# Designing a minibinder against the tryptophan site of ParE

A tryptophan on a short strand near the N-terminus is the landmark of this site, with an arginine beside it and a helical surface of greasy and charged side chains nearby. The target was plasmid stabilization system protein ParE from an unclassified Flavobacterium, and the binder had 87 residues. Nobody measured binding, so every structure and outcome here is a computed prediction.

Target sequence: MLKSVRWSSFASKDLSNLLDYLEAKWNKKVCLNFIEKLDHSIHQIQINPAQFPYFNASLQIRKCVITKHNSLFYRVTSTRIEILRLYDTRQNPNDFSF

Starting binder: SALIEFLRDLIEEVEKQPMSLEELREDFRIFSKGYEIIIELYKNNKKIIKEAKKLRKRFIKIFIRKAASNGYYIISEEELEKELEEE

## Helix 1 and the target's strand

In the event of D9S and I37V, affinity was predicted to rise greatly. The starting binder had no reliable placement, but now its Ser9 lay against target Arg6 and Trp7 and hydrogen-bonded to the Trp7 backbone, while Val37 only grazed target Leu19. A small hydroxyl side chain plausibly suited that close approach, though neither mutation was tested alone. This design became the running best.

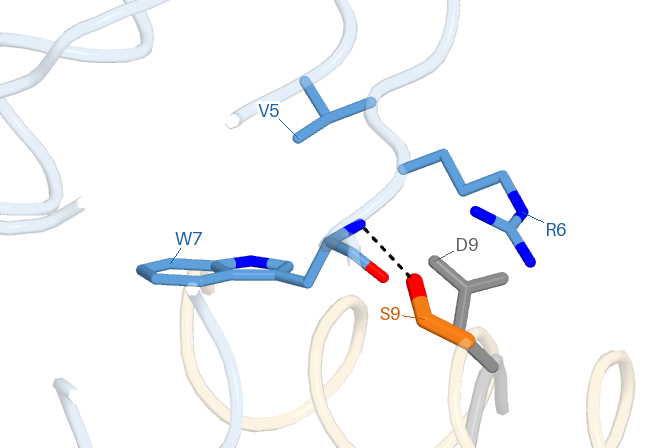
D9S beside target Val5, Arg6 and Trp7, with the old side chain gray, the new one orange and target residues blue. Here and below, any dashes link polar atoms that lie close in one sampled model; the text follows the consensus of the predictions, so the two can differ.

As a result of E5K, modelled affinity fell. Binder Glu5 had rested against target Val5, whereas the lysine just brushed Asp39 and Gln46. Binder Glu12 also lost its salt bridges to Arg6 and Arg80, and Tyr42 its hydrogen bond to Asp39, suggesting that the charge reversal shifted the pose. The mutation was dropped.

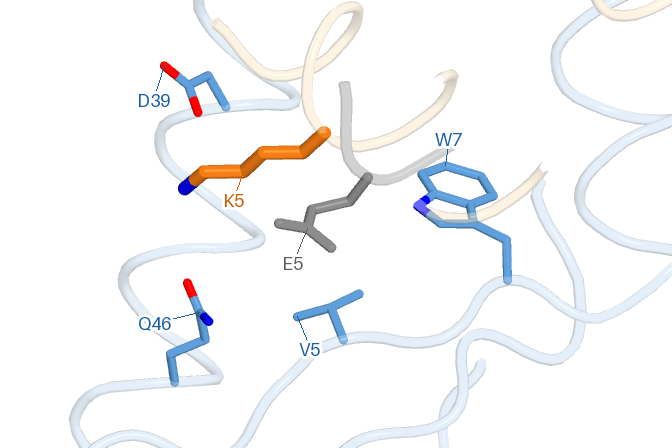
E5K with target Val5, Trp7, Asp39 and Gln46.

With E13D, the binder was predicted to bind more tightly. The aspartate kept the glutamate's salt bridge to target Arg6 and added a hydrogen bond to target Ser9. One methylene less apparently put the carboxylate within reach of both. This design became the running best.

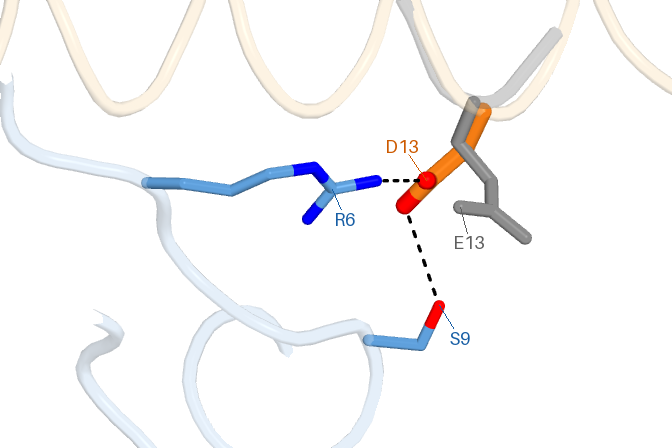
E13D with target Arg6 and Ser9.

In the event of F6M, S9W and E26D, affinity was expected to decrease. Binder Met6 kept the phenylalanine's contacts, and position 26 still only skimmed target Lys13. The new Trp9 hydrogen-bonded to the target backbone at Val5 instead of Trp7, and binder Ala2, Glu5 and Glu12 lost contacts. I would suspect the bulky indole of displacing helix 1. The set was discarded.

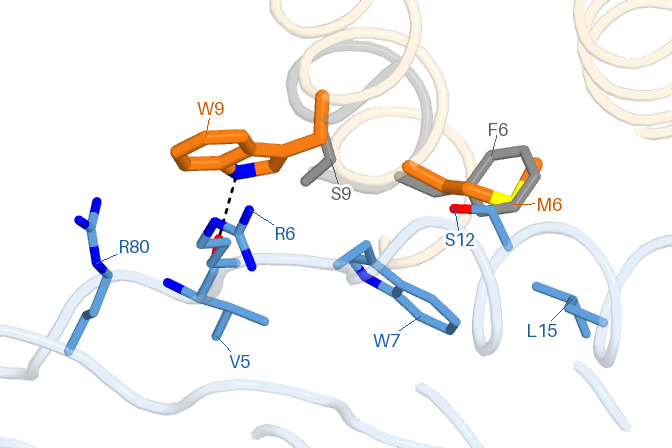
S9W and F6M with target Val5, Arg6, Trp7, Ser12, Leu15 and Arg80.

## Helix 2 and the charged contacts

As a result of L10F, K33P and Y42F, predicted affinity dropped sharply, and the binder could no longer be placed reliably. Its Leu10 had hardly met the target, but Lys33 had lain against Leu19 and bridged to Asp20 and Glu23, and Tyr42 had hydrogen-bonded to Asp39. Proline removes that charge and tends to break helices, while phenylalanine lacks the hydroxyl, so either could have contributed. None was kept.

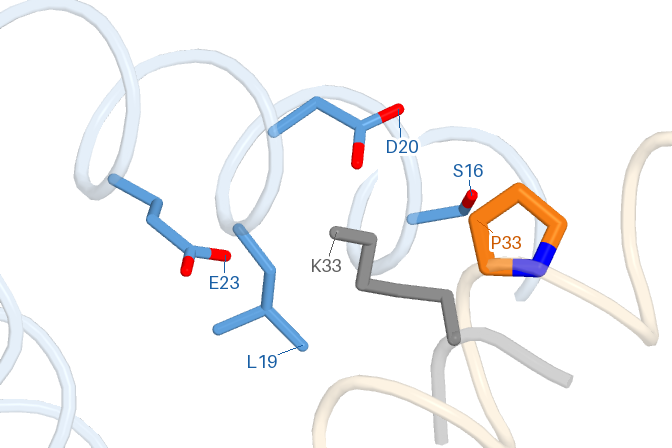
K33P with target Ser16, Leu19, Asp20 and Glu23.

With E12A, R29K and L41Q, the binder appeared to bind less tightly in the model. Its Ala12 could not replace the glutamate's salt bridges to target Arg6 and Arg80, and Lys29 lost the arginine's bridge to Asp20. Gln41 still met Leu32 and Ile35, as the leucine had. Losing the charge pairs together was a plausible cause, and the running best stood.

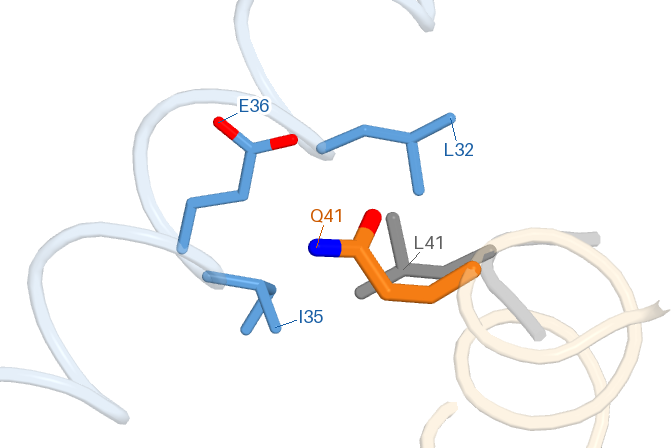
L41Q with target Leu32, Ile35 and Glu36.

In the event of E12D, K33R and L41M, affinity was predicted to stay about level. Binder Asp12 held target Arg6 but no longer reached Arg80. Arg33 kept both of the lysine's salt bridges and added a hydrogen bond to the Leu19 backbone, while Met41 traded Leu32 for Glu36 and stayed on Ile35. Preserving the charges probably helped these swaps pass, but they were not adopted.

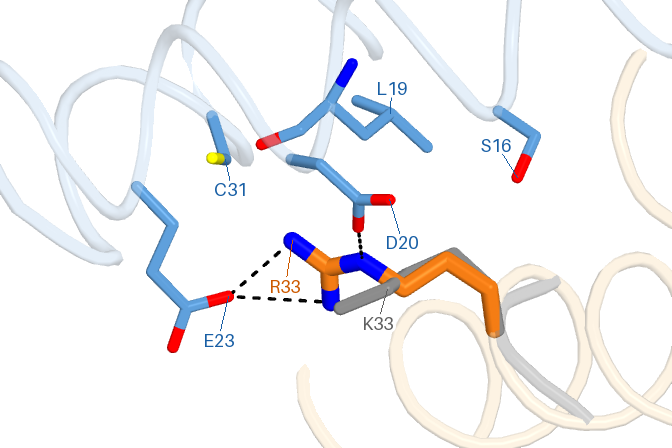
K33R with target Ser16, Leu19, Asp20, Glu23 and Cys31.

## Around target Ser12 and Lys13

As a result of F6M and R25K, computed affinity increased. Binder Met6 sat against target Trp7, Ser12 and Leu15, just as the phenylalanine had. Position 25 had no lasting contact before or after, and Ala2 lost its packing against Asp39. A flexible methionine may have fitted better, but the contacts did not explain the gain. Both mutations entered the running best.

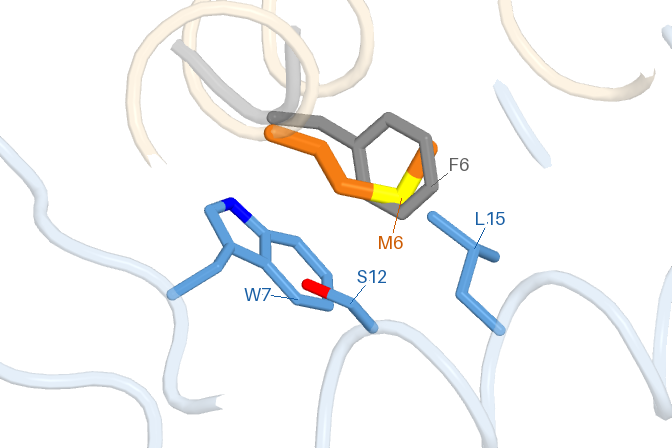
F6M with target Trp7, Ser12 and Leu15.

With E26D and D27L, the binder was predicted to bind about as tightly. Its Asp26 kept the glutamate's salt bridge to target Lys13, though not the accompanying packing, and position 27 stayed clear of the target. Either acid seemed able to serve the lysine. Neither mutation was retained.

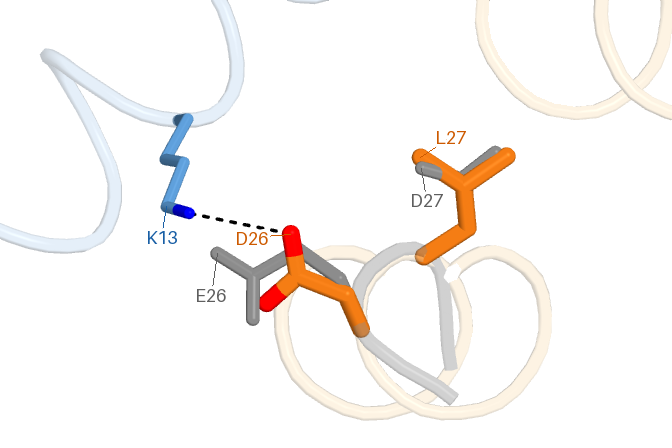
E26D and D27L with target Lys13.

In the event of A2K and M6A, affinity was expected to fall steeply, and no dependable pose remained. Binder Ala2 had nestled against target Leu38, with a backbone hydrogen bond to Asp39, and Met6 had covered Trp7 and Leu15. Lysine may have crowded the first spot, and alanine probably left the second underfilled. Both were rejected.

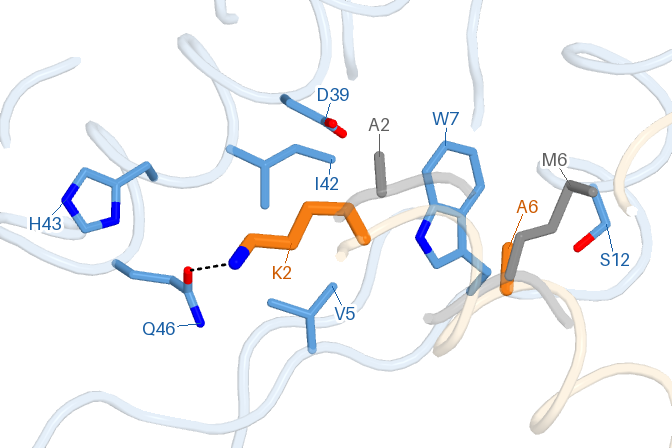
A2K and M6A with target Val5, Trp7, Ser12, Asp39, Ile42, His43 and Gln46.

As a result of I30A, predicted affinity was essentially unchanged. The isoleucine had lain across target Ser12, Lys13 and Ser16, while alanine only grazed the serines. Binder Leu10, Lys33 and Leu41 picked up contacts, which may have compensated. Ile30 stayed in the running best.

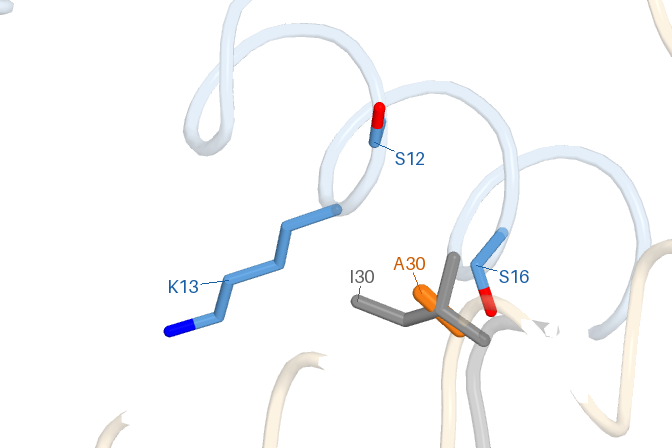
I30A with target Ser12, Lys13 and Ser16.

With D13E, I30V and K33L, the modelled binder bound far less tightly. Its Val30 kept the isoleucine's contacts, but Glu13 lost the Arg6 salt bridge and the hydrogen bond to target Ser9. Leu33 touched only Ser16, giving up Leu19 and the bridges to Asp20 and Glu23. Undoing an earlier gain while leaving those acids unpaired probably explained it, and the design was set aside.

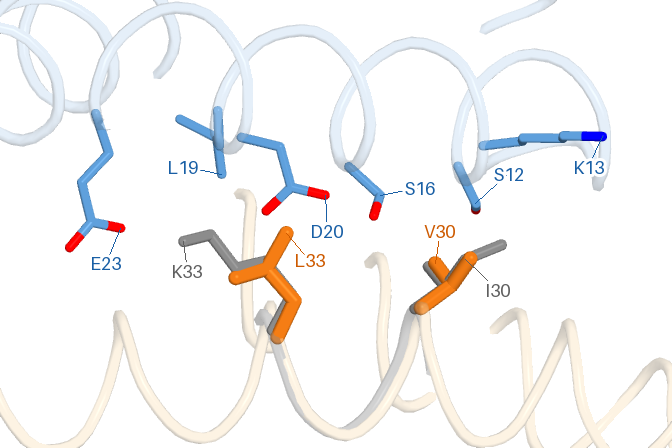
K33L and I30V with target Ser12, Lys13, Ser16, Leu19, Asp20 and Glu23.

## The ends and middle of the interface

In the event of E5V and L41I, affinity was predicted to stay put. The binder's new valine kept contact with target Val5 and added Trp7, while Ile41 held Leu32 and exchanged Ile35 for Cys31. This reshuffling of nonpolar contacts brought no net benefit and was not carried forward.

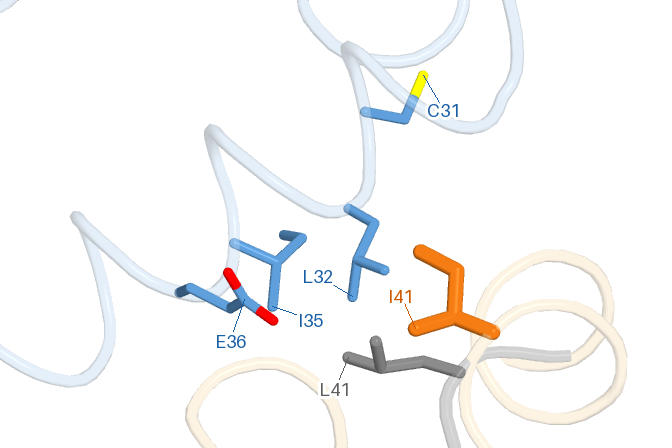
L41I with target Cys31, Leu32, Ile35 and Glu36.

As a result of E5D, F28Y and L41K, the computed affinity rose. Binder Asp5 still met target Val5, and position 28 remained away from the target. Lys41 kept the leucine's contacts with Leu32 and Ile35 and added a salt bridge to Glu36. Lysine's hydrocarbon stem and charged tip suit such a mixed patch, making it the likeliest contributor, though it was never isolated. All three joined the running best.

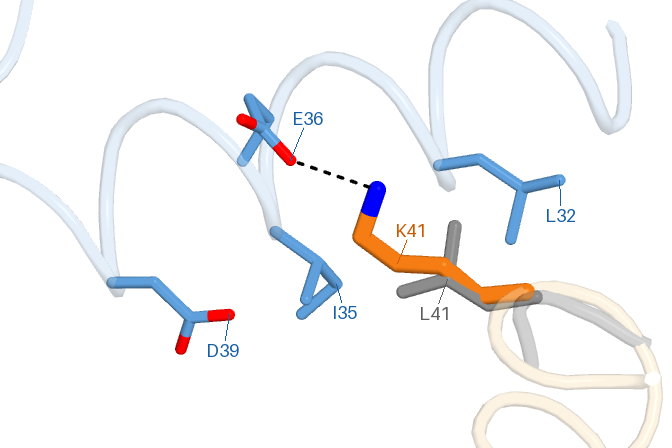
L41K with target Leu32, Ile35, Glu36 and Asp39.

With L10R, D13P and I30F, the binder was predicted to bind much more weakly. Its Arg10 made new hydrogen bonds to target Ser9, Ser12 and the Trp7 backbone, but Pro13 lost the aspartate's hold on Arg6 and Ser9, and Phe30 lost Lys13. Although binder Ala2 regained packing against Asp39, Met6 left Leu15 and Glu12 left Arg80. Proline may have distorted helix 1, and the set was dropped.

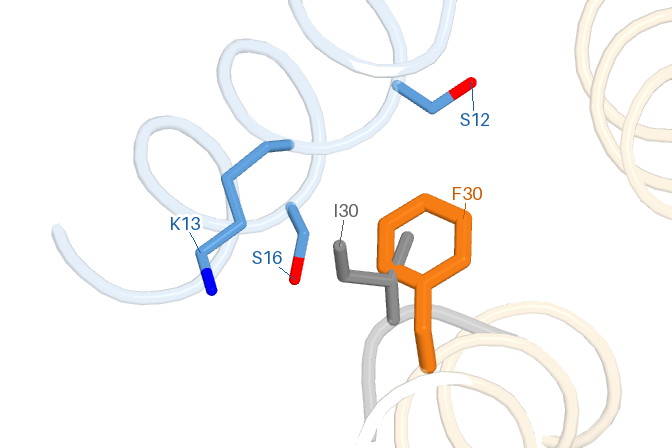
I30F with target Ser12, Lys13 and Ser16.

In the event of E26D alone, expected affinity held steady. The aspartate bridged to target Lys13 as the glutamate had, again suggesting that either length would do. Binder Arg29 lost its bridge to Asp20 without evident cost. Glu26 was retained.

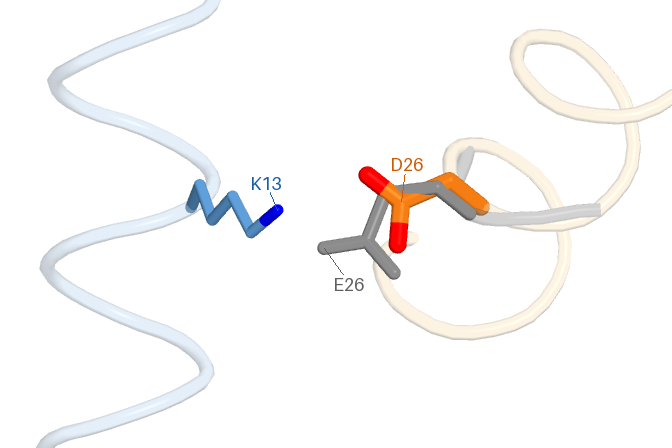
E26D with target Lys13.

## What the site asks of a binder

The best design overall carried E5D, F6M, D9S, E13D, R25K, F28Y, I37V and L41K. It had a confidently modelled interface and was predicted to bind far better than the start.

Final binder: SALIDMLRSLIEDVEKQPMSLEELKEDYRIFSKGYEVIIEKYKNNKKIIKEAKKLRKRFIKIFIRKAASNGYYIISEEELEKELEEE

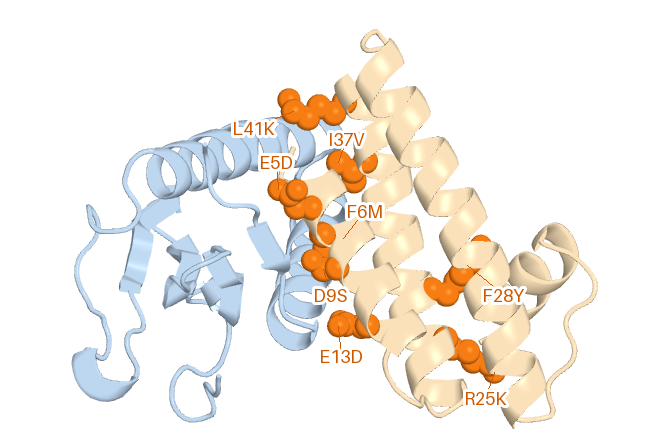
The final complex, with the target pale blue, the binder pale orange and side chains that differ from the start as orange spheres.

On helix 1, the predictions favored a small residue at position 2, a sizeable hydrophobe such as Met6 over target Trp7 and Leu15, and a compact Ser9 against the Trp7 backbone. Target Arg6 was best served by acids at binder positions 12 and 13, with aspartate preferred at 13.

On helix 2, they favored a positive charge at 33 for target Asp20 and Glu23, and lysine at 41 to span Leu32, Ile35 and Glu36. Position 26 accepted either acid opposite Lys13, and position 30 tolerated alanine.

The predictions argued against lysine at 5 and, less certainly because the mutations came in groups, against bulk at 2 or 9, a truncated side chain at 6, loss of the charge at 12 or 33, and proline in either helix.